Researcher: How does a small helical binder hold a surface where aromatic rings, methionines and prolines lie among charged side chains and exposed backbone? The target is a NIPSNAP domain-containing protein from the TACK group.

Target sequence: MLYIFNFNLKEYKVMEYQKFIKENEKTMVEHAPKGWKYMGTYFYVLGFGPYTAAQFWEISDYADFDTFRNHEDPTWLKLMERSMEFGTPEPTPAWLLREAGDTKITEPKKKP

Starting minibinder: GEEEADLLAPADLILFGLIINDAERTARVLGPKFVRDVTEAVYDYAKRKLRKNPDNEQAQFYLAYAKRLL

Here is the predicted structure of the unmutated complex.
């Protein structure tokens, strides 16, 4: 499943946020909750969405949400707090997607 | 302390995005207790922030959203 965190960035903060992600992305991955796989941060092309940016996380099942809530790593918590400071004050809806089954193109040499 | 309590809130603020999207759907998928627990945590966080700074816009938005669901 993909958890998509949509957000709007404060005016004139896009480049600073891009620098923040570049500098802290490795640390964020190293300290992330178990079961949460960082897939990347993307900016919406102007006019192709109601938000400034989206951050994609892959998870395996609904139990990973409890893991997320219970994750008390101080480095992780500080990075999340710092990340949220770039955002506009109003919270934005998240999206939760699942794969459509065996519809993805996968490596042809791997077999179950 | 209060600094530690503020640090613990980011997870619930992030997950609140699913509840803002569709609280009823989130309750069906993750359970009503999950929705209540996250929403109450967001409400408590927002109240704490507003006690320190009544003009905190982020906290005002979170409080408004959480109040509608509680």
């Amino acid at each position: 499943m993909l958890y998509i965190f949509n957000f709007n960035l404060k005016e004139y903060k896009v480049m600073e946020y891009q620098k923040f992600i570049k500098e802290n992305e490795k640390t964020m991955v190293e300290h992330a909750p178990k079961g949460w796989k960082y897939m990347g941060t993307y900016f919406y092309v102007l006019g192709f969405g109601p938000y400034t940016a989206a951050q994609f996380w892959e998870i395996s099942d609904y139990a990973d949400f409890d893991t997320f809530r219970n994750h008390e790593d101080p480095t992780w918590l500080k990075l999340m707090e710092r990340s949220m400071e770039f955002g506009t004050p109003e919270p934005t809806p998240a999206w939760l997607l699942r794969e459509a089954g065996d519809t993805k193109i996968t490596e042809p040499k791997k077999k179950p | 302390g209060e600094e530690e309590a503020d640090l613990l809130a980011p997870a619930d603020l992030i997950l609140f995005g699913l509840i803002i999207n569709d609280a009823e759907r989130t309750a069906r998928v993750l359970g009503p207790k999950f929705v209540r627990d996250v929403t109450e945590a967001v409400y408590d966080y927002a109240k704490r922030k507003l006690r320190k700074n009544p003009d905190n816009e982020q906290a005002q938005f979170y409080l408004a959203y959480a109040k509608r669901l509680l």

Modeller: It has to cover the greasy parts without stranding polar groups. All structures and outcomes here come from computational prediction, and real binding may differ.

Researcher: Binder Y65 hydrogen-bonds to target E90 and lies against P91. What does Y to N at position 65 do?

Modeller: Predicted affinity is about unchanged. Asparagine loses the hydrogen bond and only grazes P91, so those contacts seem dispensable. The start remains the running best.

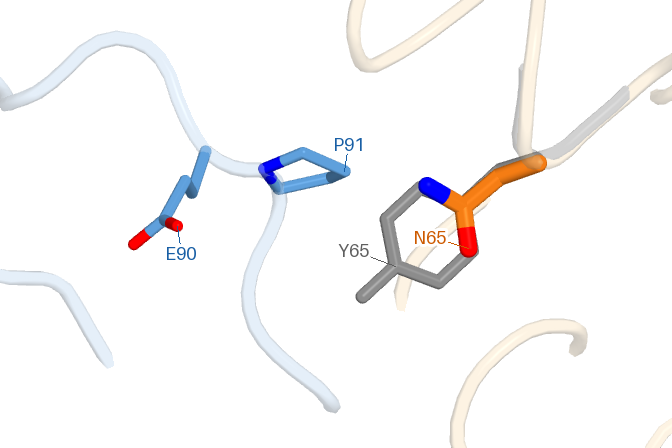
Y to N at position 65 near target E90 and P91, with the old side chain gray, the new orange and target residues blue. Throughout, dashed lines are the polar contacts of just the one model drawn; the text counts only contacts that most of the models share.

Researcher: What about L to R at position 7 with L to D at 18? L7 skims target L77 and E81, while L18 rests on Y3, F65 and A94.

Modeller: The pair is predicted to weaken binding greatly. R7 finds no stable partner. D18 hydrogen-bonds to target Y3 and the A94 backbone but leaves F65, and binder I14 loses its backbone bond to Y3. Burying a carboxylate among rings is probably costly.

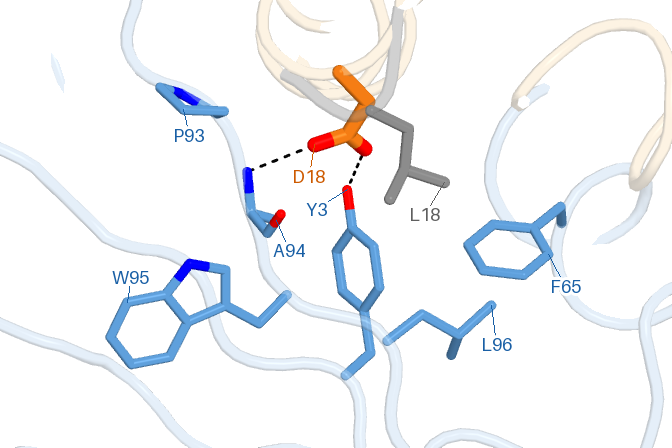
L to D at position 18, with target Y3, F65 and A94.

Researcher: And A to P at position 11 with F to H at 61? A11 touches target F68, and F61 covers P89, E90 and P91.

Modeller: By the score, this design is level with the start. Proline adds target R69 and L77, and histidine keeps the loop contacts, but binder Y65 loses its bond to E90. Gains and losses may cancel.

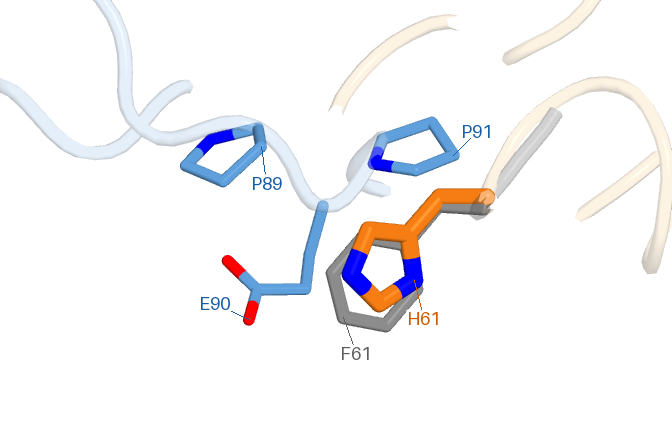
F to H at position 61, beside target P89, E90 and P91.

Researcher: Binder D12 forms a salt bridge with target R69. I14 meets F68 and M80, its backbone bonding to Y3. Suppose D to Q at position 12 and I to Y at 14?

Modeller: The computed effect is neutral. Tyrosine adds target F5 and hydrogen-bonds to Q55 and W57, while glutamine trades the salt bridge for a bond to the R69 backbone. There is apparently room at 14, though nothing is carried forward.

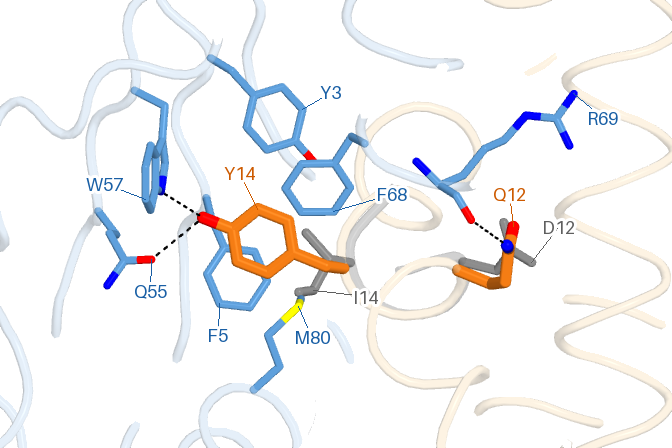
I to Y at position 14 and D to Q at 12, with target F5, Q55, W57 and R69.

Researcher: Binder L7 hardly reaches target L77 and E81, and D37 hardly reaches R69. How do L to I at position 7 and D to E at 37 fare?

Modeller: Predicted affinity stays much the same. I7 settles against L77 and E37 forms a salt bridge with R69, perhaps too exposed to add much.

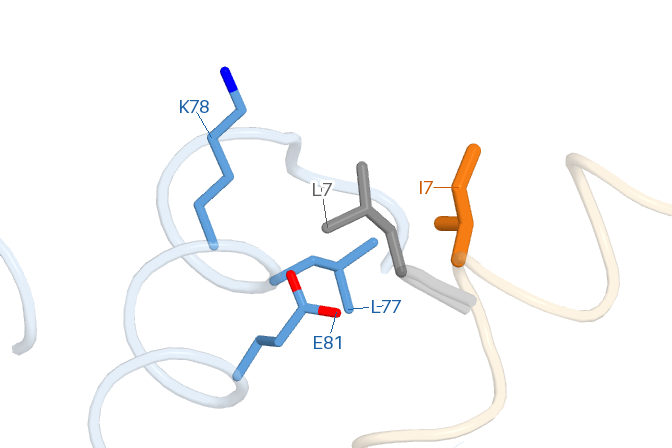
L to I at position 7, near target L77, K78 and E81.

Researcher: What if L to R at position 7, that lightly engaged leucine, comes with Q to D at 58, where glutamine touches target P89?

Modeller: That is computed to be strongly unfavorable. R7 meets target L77 and D58 still touches P89, so contacts explain little. Aspartate may be repelled by nearby backbone carbonyls and target E85.

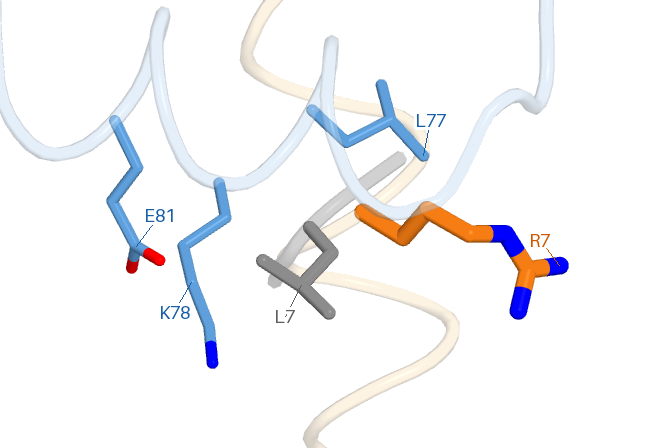
L to R at position 7, beside target L77, K78 and E81.

Researcher: Binder G17 makes a backbone-to-backbone bond with target A94, and E57 touches P89. What of G to Q at position 17 with E to F at 57?

Modeller: The design is inferior by the score. F57 stays on P89. Q17 keeps the bond and adds others to target N6 and T92, but binder L15 loses Y3 and L18 loses A94. A side chain at 17 may push its neighbors off the target.

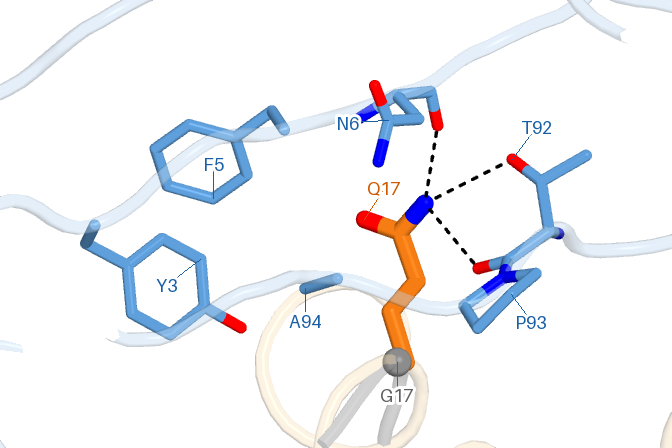
G to Q at position 17, with target N6, T92, P93 and A94.

Researcher: Binder V38 leans on target R69, which D37 just brushes. How about D to F at position 37 and V to Y at 38?

Modeller: Predicted affinity is lower. Both rings contact R69, but binder F34 loses it, suggesting crowding, and the binder's Y65 no longer bonds to E90.

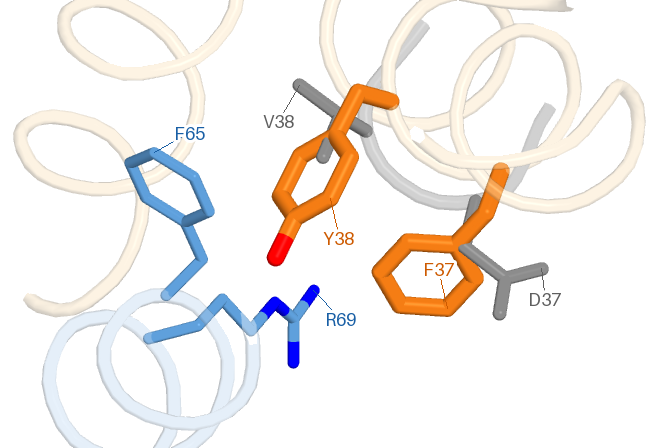
V to Y at position 38 and D to F at 37, near target F65 and R69.

Researcher: Consider L to F at position 30 with E to Y at 57. L30 sits on target Y62 and F65, and E57 on P89.

Modeller: This design is far inferior by the score. F30 adds target L96 and Y57 keeps P89, but binder F34 loses F65. The bulk at 30 may displace it, though both designs with a ring at 57 also suffer.

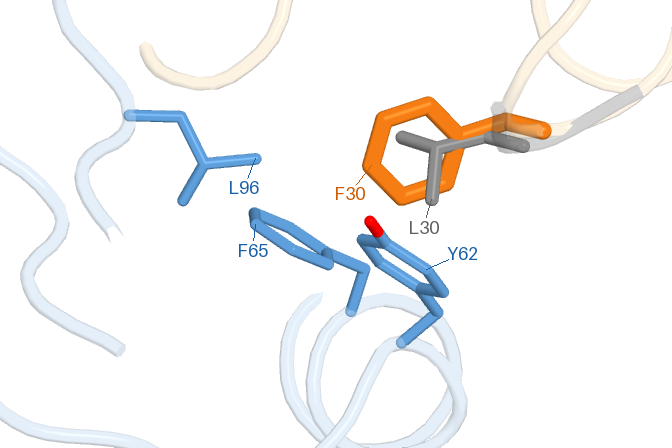
L to F at position 30, with target Y62, F65 and L96.

Researcher: Binder L8 touches target E72, and Q58 touches P89. What follows from L to K at position 8 and Q to R at 58?

Modeller: Together they are predicted to strengthen binding, giving a new running best. K8 forms a salt bridge with E72. R58 hydrogen-bonds to the backbone of target M84 and G87, despite nearby target K10. Both plausibly complement electron-rich groups, and neither can claim sole credit.

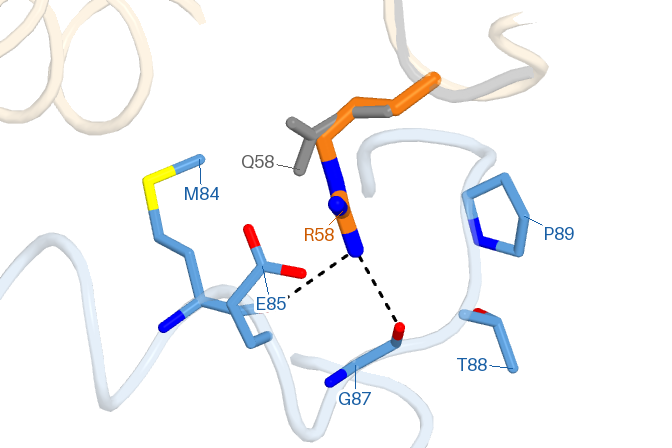
Q to R at position 58, with target M84, G87 and P89.

Researcher: From there, what about R to Q at position 58, removing that arginine from the backbone, with F to H at 61, which covers target P89 to P91?

Modeller: Predicted affinity scarcely moves, and the running best stands. Q58 touches only P89, while H61 preserves the loop contacts. The arginine's bonds appear not to be essential.

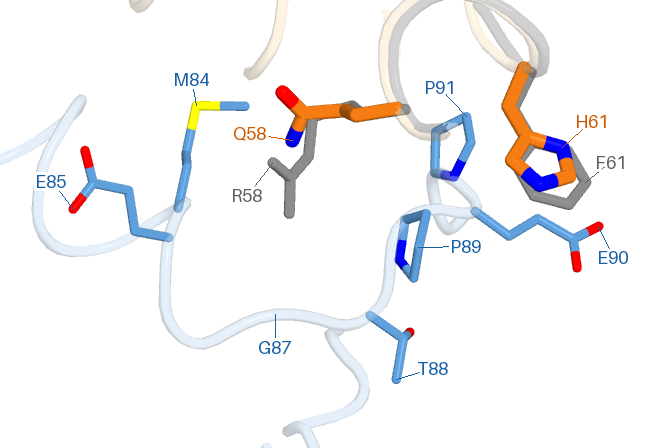
R to Q at position 58 and F to H at 61, along target M84, G87 and P89 to P91.

Researcher: Binder D12 pairs with target R69, and L18 starts out against Y3, F65 and A94. What about D to E at position 12 with L to R at 18?

Modeller: These mutations are computed to be unfavorable. E12 keeps the salt bridge, but R18 retains only Y3. Position 18 seems to suit neither sign of charge.

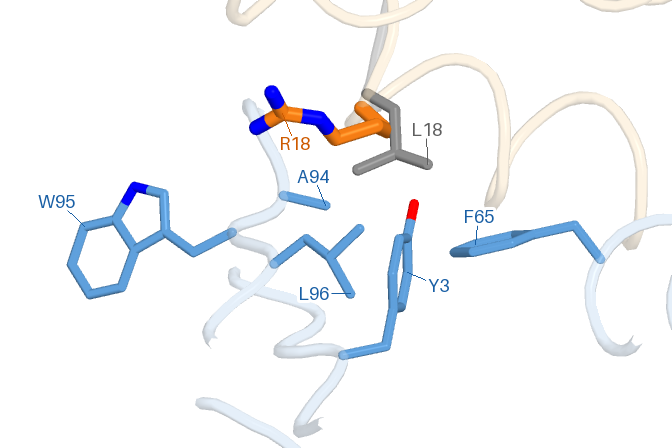
L to R at position 18, with target Y3, F65 and A94.

Researcher: Now take L to R at position 7, which grazes target L77, with R to Q at 58, which bonds to M84 and G87.

Modeller: No real change in binding is predicted. R7 also just grazes L77, and Q58 keeps only P89. Since R7 is tolerated here, the earlier large losses more likely reflect D18 and D58.

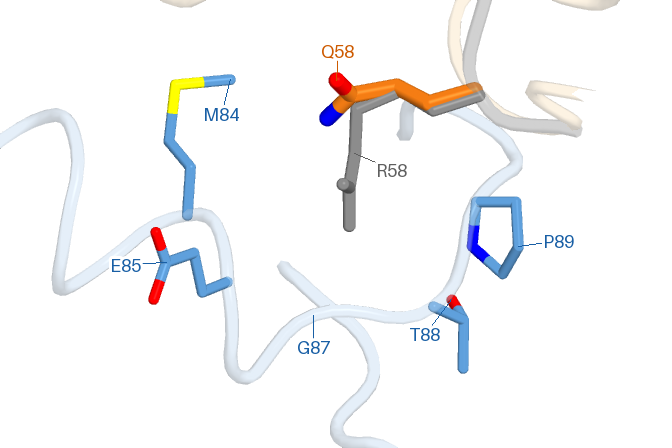
R to Q at position 58, beside target M84, G87 and P89.

Researcher: Binder L15 fits against target F65, F68 and R69, and F34 against F65 and R69. What do L to A at position 15 and F to I at 34 do?

Modeller: Predicted affinity is much lower. Alanine scarcely reaches the target, and isoleucine loses F65. Shrinking both probably leaves the aromatic patch poorly covered.

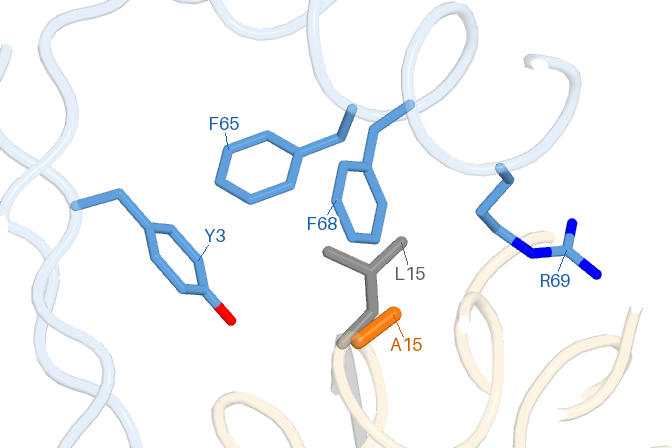
L to A at position 15, with target Y3, F65, F68 and R69.

Researcher: What about A to P at position 11 alone, where alanine touches target F68?

Modeller: It is superior by the score and joins the running best. Proline contacts both F68 and L77, and binder L15 regains Y3. The ring likely fills a small hydrophobic gap. Its earlier neutral showing came with H61 and without K8 and R58.

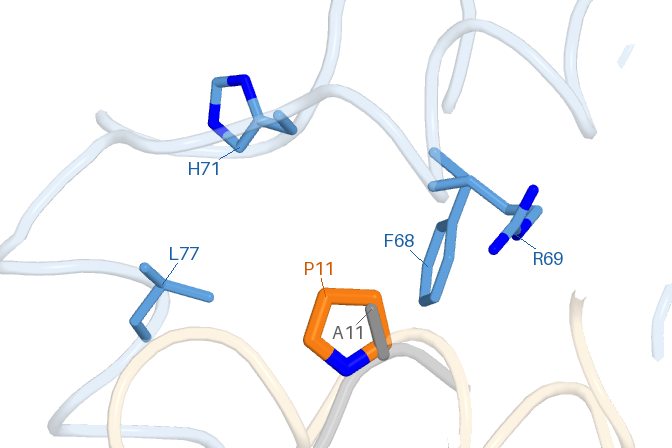
A to P at position 11, with target F68 and L77.

Researcher: Binder L13 rests on target M84, and L15 on Y3, F65, F68 and R69. Suppose L to I at position 13 and L to Y at 15?

Modeller: Binding is predicted to weaken sharply. I13 keeps M84. Y15 reaches target W36 and bonds to the backbone of F65 and R69, but loses Y3. Tyrosine may be too large for this pocket.

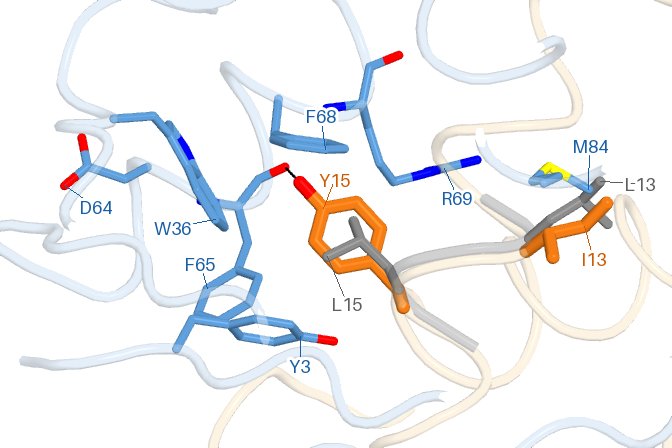
L to Y at position 15 and L to I at 13, with target W36, F65, R69 and M84.

Researcher: And G to V at position 17 with R to S at 58? G17 bonds to target A94, and R58 to the backbone of M84, G87 and T88.

Modeller: The pair is computed to be highly unfavorable. The binder cannot be placed reliably, so its contacts are unknown. Since losing R58 is tolerated elsewhere, I suspect valine obstructs the close backbone approach.

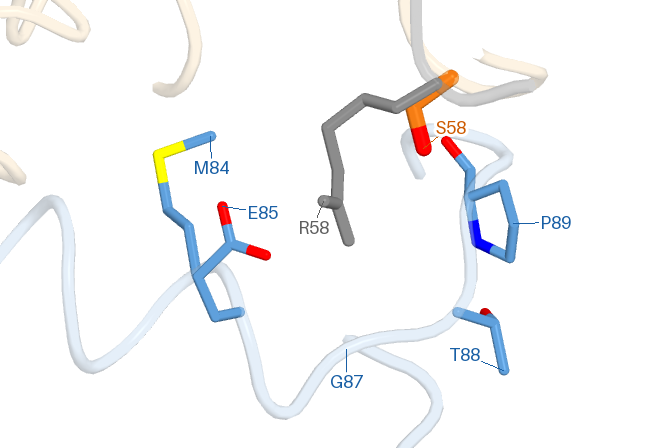
R to S at position 58, laid onto the earlier design's pose near target M84, G87 and T88.

Researcher: What happens with F to K at position 34, whose ring lies on target F65 and R69?

Modeller: Predicted affinity falls. Lysine forms a salt bridge with target D66 but gives up both contacts. The ion pair evidently cannot replace the ring's packing.

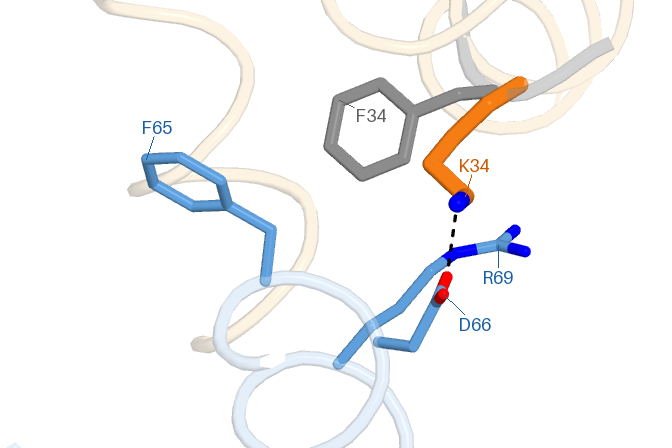
F to K at position 34, with target F65, D66 and R69.

Researcher: Binder P10 brushes target L77, M80, E81 and M84. I14 contacts F5, F68 and M80 and bonds to Y3. What about P to M at position 10 with I to E at 14?

Modeller: This is predicted to strengthen binding and becomes the running best. M10 lies against M80 and E81, and binder L7 now engages L77, K78 and E81, although K8 loses E72. E14 keeps isoleucine's contacts. Closer packing may be responsible, but the contacts don't explain why glutamate is acceptable, and neither mutation is isolated.

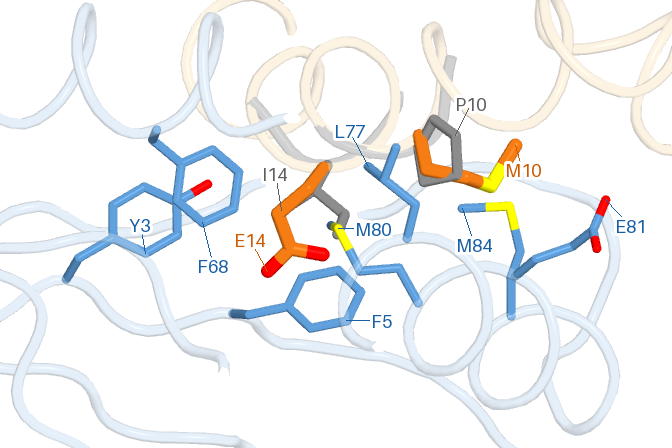
I to E at position 14 and P to M at 10, with target F5, F68, M80 and E81.

Researcher: Which design is best overall?

Modeller: That one, carrying K8, M10, P11, E14 and R58. Its interface is confidently modelled, and its predicted affinity is far higher than the start's.

Final sequence: GEEEADLKAMPDLELFGLIINDAERTARVLGPKFVRDVTEAVYDYAKRKLRKNPDNERAQFYLAYAKRLL

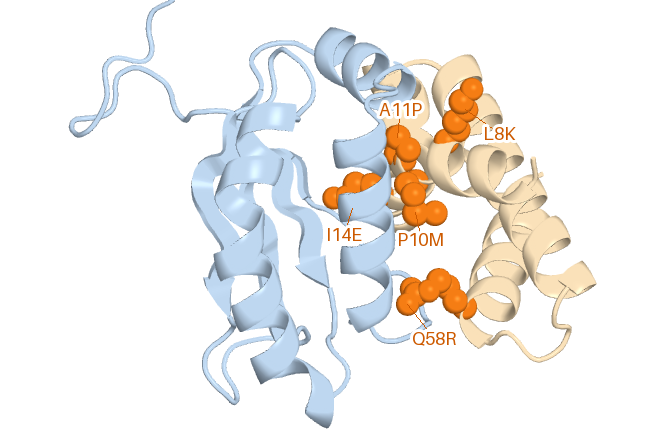
The whole final complex, with the target pale blue, the binder pale orange and the changed side chains as orange spheres.

Researcher: So what does this target want from a binder?

Modeller: The predictions favor leucines at binder positions 15, 18 and 30 and phenylalanine at 34, covering the patch around target Y3, F65 and F68. They favor glycine at 17 beside target A94, proline at 11 and, as a pair, methionine at 10 with glutamate at 14. Lysine at 8 and arginine at 58 help together, though their polar bonds seem expendable, and positions 7, 61 and 65 tolerate change.

Judging mostly from paired mutations, they disfavor charge at 18 or 34, aspartate at 58, side chains at 17, a much smaller or larger residue at 15, and new rings at 30, 37, 38 or 57. Extra hydrogen bonds rarely make up for disturbed hydrophobic packing in these models.